Student: What surface does this antibody Fv cover on its target, a DUF5348 domain-containing protein from Lacticaseibacillus?
The target sequence is: MATIEYNPDSQRYVIDGVELHAGYPVTLILADGSDFETHIESDAGGWYLVGLKDSDRYNIAGLKAKGY
The starting Fv is: VH: QVQLQQSGPELVRPGASVKMSCKASGYTFTNYDMHWVKQRPGQALEWIGMIDPNNGRTTLNQKFRGKATLNVDKSSNTAYMQLSSLTSEDSAVYYCARLYLGLDYWGQGTTLTVSS VL: DIQMTQSPASLSASVGETVTITCRASENVTFLLTWYQQKQGKSPQLLVYNADILAEGVPSRFSGSGSGTQFSLKINSLQPEDFGGYFCQHNLPDPFTFGGGTKLEVK

Structure prediction before any mutation:
């Protein structure tokens, strides 16, 4: 299990030292222990995970995910 | 449809510099990294580097540090690569390609010939 | 840097044969491995991403497999248009290193 981190130098999110690029798959680990499979995208507002129902769309740091 | 249109062939002398272009259309230019790839005749693909068109951040293969410089012009949806201090080893076809999952769209290539 | 060793470097085959091309990574790249096809005189085209997912429009006679450090591309029942170059690339940045390529030639 890893935590999504933000690298301000690259302005990119990182999982286990792997920088995420457009379309990269991300598997979140939800609070109930279930997996949520998604991928990362960007638009004018920043980077976001597709289909995630979260009030802070462009701030995914701290979410728990599977490593690569 | 997504297109990457590269500039025409170049014939240059050793020691010179060259700047080639890659004009993107059919998608939001700033949302995807642009990659550059070298291919000498009959040889493998070599990754040169990439640029984030949104903020201009570049990452280069160490082999190409001091050789390649990557830039973008957001207003024209165009990526640029400059190659400096040219030698015969720089004679190749150079591709631009967009990253989404993998390099999903490629330009047609720019042929560079460095003649002595 | 993660090195990609692709084999064989060249391969001769006939239409209708099944061939397999392999790619080995010097370090674990998980499933972040991409295959490209390059037909003679043309730009490369995305063939397979994430090790085993076919890009849109790619015929089902192509299949990718593997994870970690060992990957394969299989082409069932070769067609005349399948001859050309094949390259792997890892997408565990950076650098995004390519394999040395495989030339698939008609026998």
């Amino acid at each position: 299990m890893a935590t999504i981190e933000y690298n301000p130098d690259s302005q990119r999110y990182v999982i286990d030292g792997v920088e995420l690029h457009a379309g990269y798959p991300v598997t979140l680990i939800l609070a109930d222990g279930s997996d949520f499979e998604t991928h990362i995208e960007s638009d004018a507002g920043g980077w976001y995970l597709v289909g995630l129902k979260d009030s802070d769309r462009y701030n995914i740091a701290g979410l728990k995910a599977k490593g690569y | 449809q997504v297109q990457l249109q590269q500039s025409g062939p170049e014939l240059v002398r050793p020691g010179a510099s060259v700047k080639m272009s890659c004009k993107a259309s059919g998608y939001t230019f700033t949302n995807y990294d642009m990659h550059w790839v070298k291919q000498r005749p009959g040889q493998a693909l070599e990754w040169i580097g990439m640029i984030d068109p949104n903020n201009g951040r570049t990452t280069l293969n160490q082999k190409f540090r001091g050789k390649a410089t990557l830039n973008v012009d957001k207003s024209s949806n165009t990526a640029y690569m400059q190659l400096s201090s040219l030698t015969s080893e720089d004679s190749a076809v150079y591709y631009c390609a967009r990253l989404y999952l993998g390099l999903d769209y490629w330009g047609q290539g720019t042929t560079l010939t460095v003649s002595s | 840097d993660i090195q990609m060793t692709q084999s064989p470097a060249s391969l001769s085959a006939s239409v209708g044969e099944t061939v397999t091309i392999t790619c080995r990574a010097s370090e674990n790249v998980t499933f972040l491995l991409t295959w490209y096809q390059q037909k003679q005189g043309k730009s490369p085209q995305l063939l397979v991403y994430n090790a085993d997912i076919l890009a849109e429009g790619v015929p089902s006679r192509f299949s990718g497999s593997g994870s970690g450090t060992q990957f394969s591309l299989k082409i069932n029942s070769l067609q005349p248009e399948d001859f050309g170059g094949y390259f792997c690339q890892h997408n565990l940045p950076d650098p995004f290193t390519f394999g040395g390529g495989t030339k698939l030639e008609v026998k």

Tutor: It covers several strands and their adjoining loops, with target H21, A22, G23 and Y24 under the CDR3 loops. HC and LC mark the antibody's heavy and light chains, each numbered sequentially. Every structure and binding effect here is a prediction from evaluating modelled interfaces, not a measurement.

Student: Taking the starting Fv as the template, what do LC F31Y and LC F96Y do?

Tutor: This variant is predicted to be strongly deleterious. In the template, LC F31 rests against target P25 and Y68, and LC F96 against target H21. The added hydroxyls may be hard to accommodate, but the variant has no reliable modelled pose to show that.

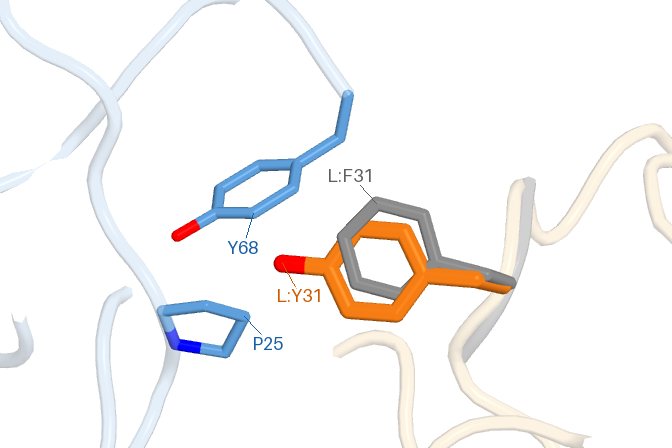
LC F31Y beside target P25 and Y68, overlaid on the template's pose, with the old side chain gray, the new one orange and target residues blue. In every panel, a dashed line is a polar contact in that particular model; a bond that most other predictions lack is treated as absent in the text.

Student: What about HC Y100K with LC T30F?

Tutor: That is expected to be a much weaker binder. HC Y100 lies across target A22, G23 and E41 and hydrogen-bonds to E41, while LC T30 touches target Y68. Lysine could in principle pair with E41, but it lacks the flat ring. The variant's placement is uncertain, so either change could be responsible.

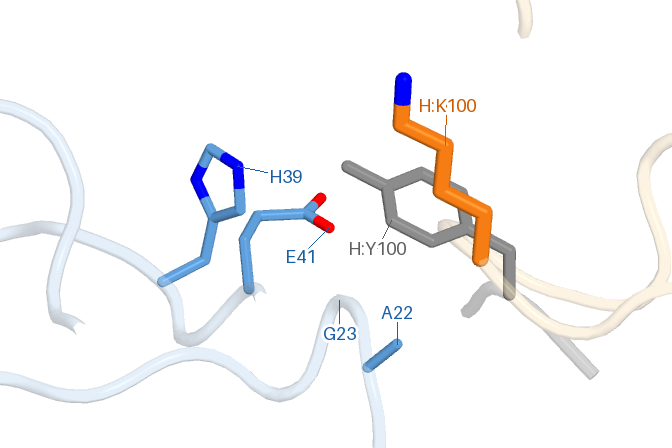
HC Y100K near target A22, G23, H39 and E41.

Student: And LC N91F with LC F96Y?

Tutor: The pair is computed to be highly unfavorable, again without a dependable pose. In the template, the backbone of LC N91 hydrogen-bonds to target Y24. LC F96Y recurs from the first variant, hinting that a hydroxyl fits poorly beside target H21, though it is never tested alone.

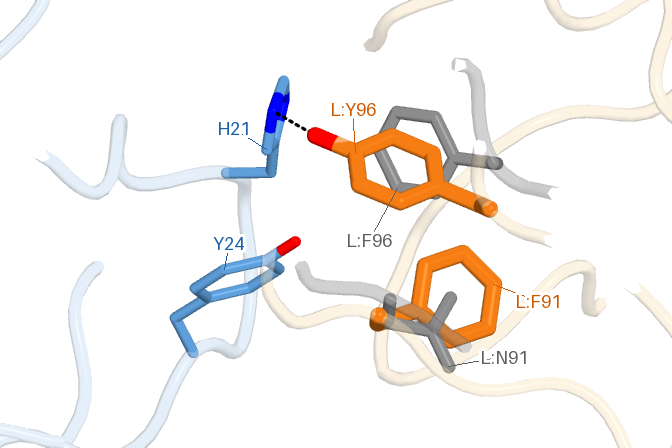
LC N91F and LC F96Y near target H21 and Y24.

Student: How do HC N31D and HC N55R fare?

Tutor: They are predicted to be beneficial and become the template. HC D31 touches target S42 and D43 but lacks the asparagine's hydrogen bonds to S42. HC R55 trades a hydrogen bond to target Q11 for one to S42, and lies against Q11 and W47. HC N54 gains a bond to the target D43 backbone, while HC D52 loses its salt bridge to target R12. Arginine's reach plausibly outweighs the losses.

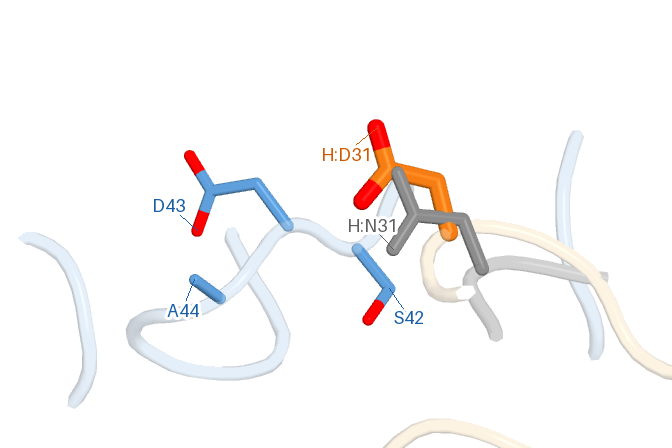
HC N31D near target S42, D43 and A44.

Student: What follows from HC D31N and LC T30L?

Tutor: The result is expected to be a stronger binder, so it is the new template. The restored HC N31 still touches target S42 and D43, and LC L30, like the threonine, meets target Y68. HC D33 loses its hydrogen bond to target H21. The contacts don't explain the gain, though removing a negative charge beside D43 or offering Y68 more hydrocarbon could help.

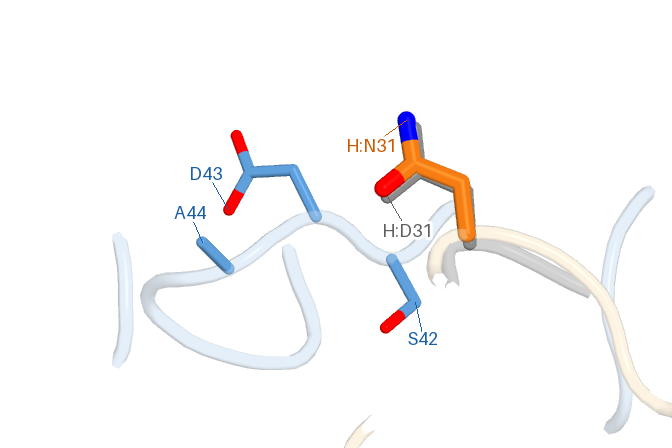
HC D31N near target S42, D43 and A44.

Student: What happens with HC R57L and LC N91F?

Tutor: These changes are computed to be unfavorable. HC R57 hydrogen-bonds to the target D9 backbone and touches S10, whereas leucine only contacts Q11. LC F91 keeps the backbone bond to target Y24, but LC P93 loses contact with target H21. Leucine's inability to donate a side-chain hydrogen bond may be part of the cost.

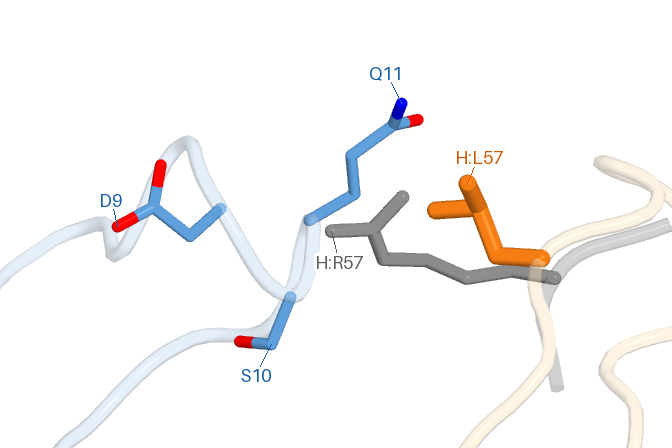
HC R57L near target D9, S10 and Q11.

Student: How about HC Y100D with LC L30F?

Tutor: A far weaker binder is expected, and its pose is unresolved. In this template, HC Y100 hydrogen-bonds to both target H39 and E41. Aspartate would remove the ring and put a negative charge near E41. The effect of phenylalanine beside target Y68 cannot be separated from that.

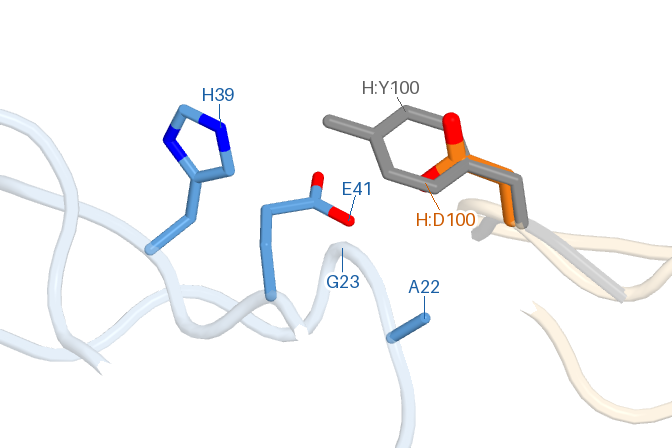
HC Y100D near target A22, G23, H39 and E41.

Student: And HC R57L with HC Y100F?

Tutor: That combination is predicted to be deleterious. HC F100 still covers target A22, G23 and E41, but without the hydroxyl it loses the bonds to H39 and E41. HC L57 touches target S10 and Q11 without bonding to D9, and HC N54 loses its bond to target D43. Preserving the packing apparently does not make up for the missing hydrogen bonds.

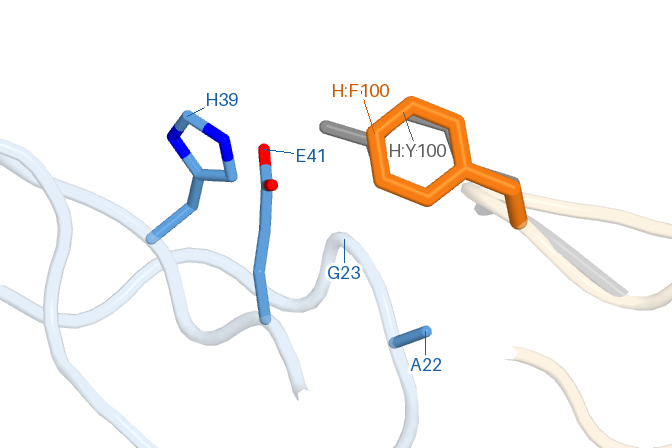
HC Y100F near target A22, G23, H39 and E41.

Student: What do HC M34I and HC Y100P give?

Tutor: They are computed to be very unfavorable, with no trustworthy pose. HC M34 has no steady target contact, so its replacement would probably act indirectly. Proline removes the tyrosine's ring and hydroxyl and may also distort CDR-H3.

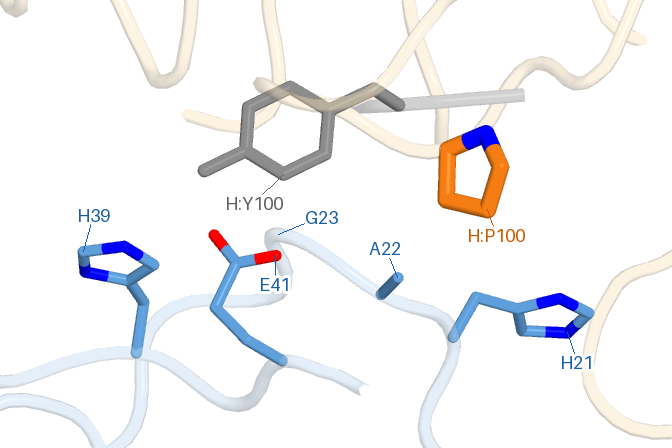
HC Y100P near target H21, A22, G23, H39 and E41.

Student: What about HC N54Q with HC L101G?

Tutor: This variant is predicted to be beneficial and takes over as the template. HC Q54 keeps the hydrogen bond to the target D43 backbone. HC G101 gives up leucine's contact with target G23 but retains the backbone-to-backbone bond with A22, and HC D33 regains its bond to target H21. Glycine may let the loop settle, or glutamine may reach more comfortably; neither is isolated.

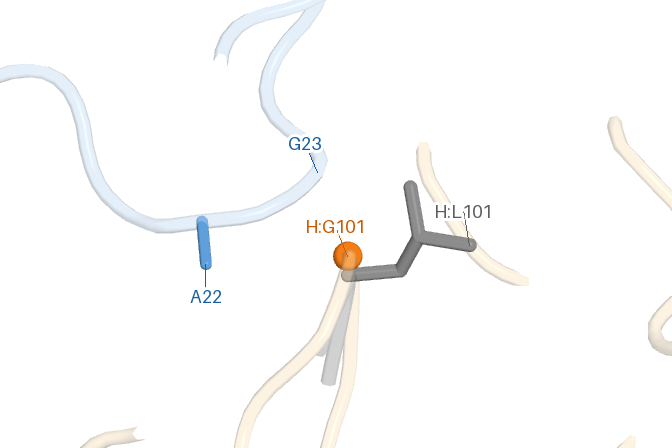
HC L101G near target A22 and G23.

Student: How do HC N31Y and HC R55T compare?

Tutor: They are expected to make a weaker binder. HC Y31 adds contact with target A44 and a bond to its backbone, but HC T55 only grazes target Q11, abandoning W47 and S42. HC Q54 and R57 lose their bonds to the target backbone. HC R57 now pairs with target E19 but sits near the like-charged R12, which regains its salt bridge with HC D52. The short threonine seems to leave CDR-H2 less well anchored.

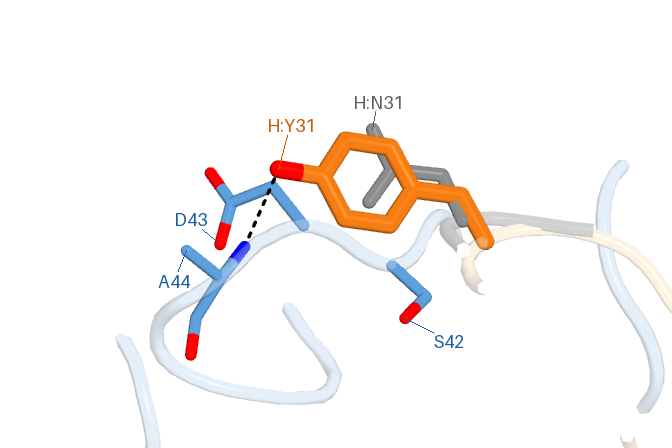
HC N31Y near target S42, D43 and A44.

Student: And HC Y100L with HC G101L?

Tutor: Together they are predicted to be severely deleterious. HC L100 touches only target A22, losing G23, H39 and E41. HC L101 keeps the A22 backbone bond and recovers contact with G23. HC Y32 picks up target A22, while LC L32 leaves target Y68. Earlier templates carry HC L101, so losing the tyrosine is the likelier main cause.

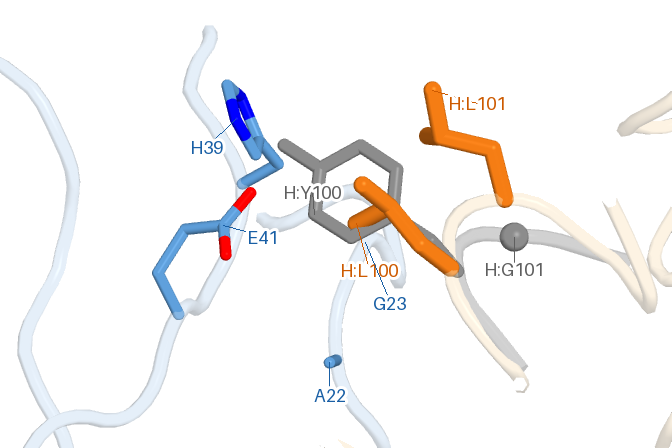
HC Y100L and HC G101L near target A22, G23, H39 and E41.

Student: What comes of HC L99F and LC P93V?

Tutor: The pair is computed to be favorable and is carried into the template. HC L99 touches target H21, whereas phenylalanine reaches both H21 and Y24. LC P93 contacts those same residues, but valine has no steady target contact. LC N91 gains another hydrogen bond to Y24, while HC D33 loses its bond to H21 and LC L32 loses target Y68. The new ring may fill the space between H21 and Y24 better, though the changes share the credit.

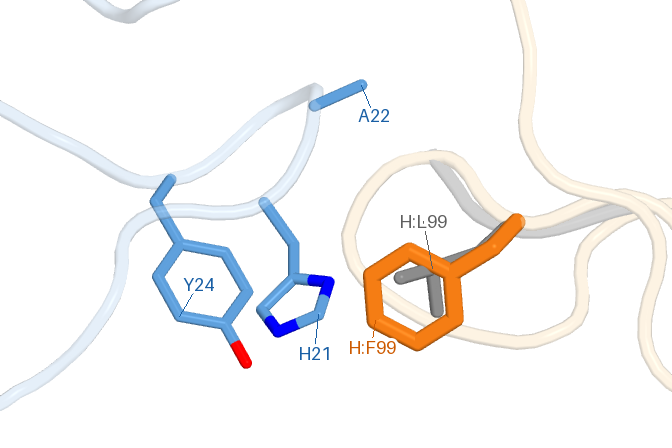
HC L99F near target H21, A22 and Y24.

Student: What about HC Q54V and LC F96T?

Tutor: This is expected to be a much weaker binder. HC V54 touches target A44, but its side chain cannot bond to the D43 backbone, and LC T96 loses the phenylalanine's contact with target H21. HC N31 also loses a bond to the target S42 backbone, HC R55 its contact with target Q11, and LC N91 its added bond to target Y24. The interface appears to loosen in both chains.

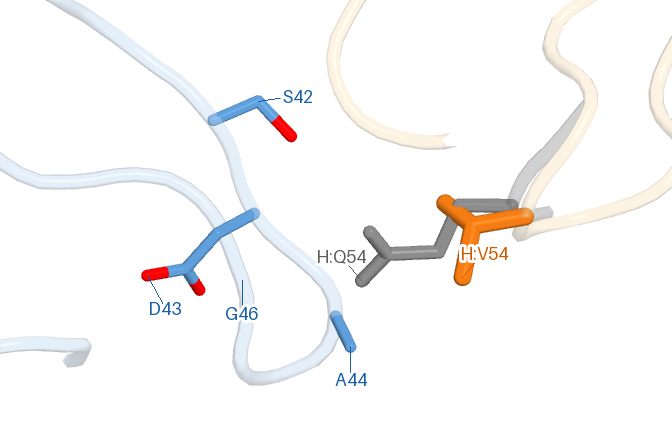
HC Q54V near target S42, D43, A44 and G46.

Student: And HC R55T with LC L30Y?

Tutor: They are predicted to be strongly deleterious. LC Y30 still meets target Y68, but HC T55 again loses target W47 and S42 and scarcely reaches Q11. HC Q54, R57 and D52 rearrange their contacts as in the other R55T variant, which points to the threonine as the source of that shift. The contacts leave the larger penalty here unexplained.

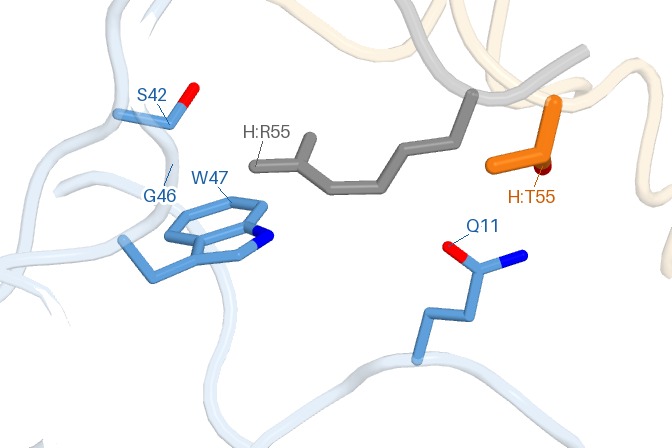
HC R55T near target Q11, S42, G46 and W47.

Student: Which design comes out best overall?

Tutor: The last template, carrying HC N54Q, N55R, L99F and L101G with LC T30L and P93V. It is expected to be a far stronger binder than the start, and its interface is modelled with confidence.
Its sequence is: VH: QVQLQQSGPELVRPGASVKMSCKASGYTFTNYDMHWVKQRPGQALEWIGMIDPQRGRTTLNQKFRGKATLNVDKSSNTAYMQLSSLTSEDSAVYYCARFYGGLDYWGQGTTLTVSS VL: DIQMTQSPASLSASVGETVTITCRASENVLFLLTWYQQKQGKSPQLLVYNADILAEGVPSRFSGSGSGTQFSLKINSLQPEDFGGYFCQHNLVDPFTFGGGTKLEVK

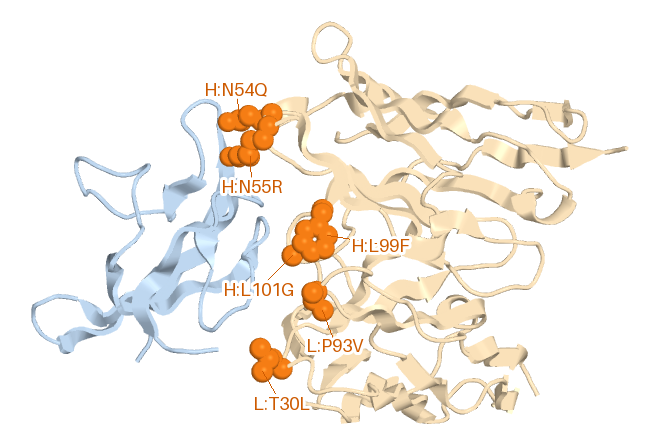
The final complex, with the target pale blue, the binder pale orange and side chains that differ from the start as orange spheres.

Student: So what does this target want from a binder?

Tutor: The predictions favor tyrosine at HC 100, its ring over target A22 and G23 and its hydroxyl serving H39 and E41. They favor phenylalanines at HC 99 and LC 96 around target H21, and nonpolar LC L30 and F31 against target Y68. HC 101 can be glycine, since its backbone supplies the bond to target A22.

In CDR-H2 they favor long hydrogen-bond donors: HC Q54 for the target D43 backbone, HC R55 for S42 and W47, and HC R57 for the D9 backbone. They argue against replacing HC Y100 or LC F96, shortening HC R55, and putting nonpolar side chains at HC 54 or 57. Aromatics at LC 30 appear only in unfavorable variants too, but because all changes come in pairs, each preference remains an inference.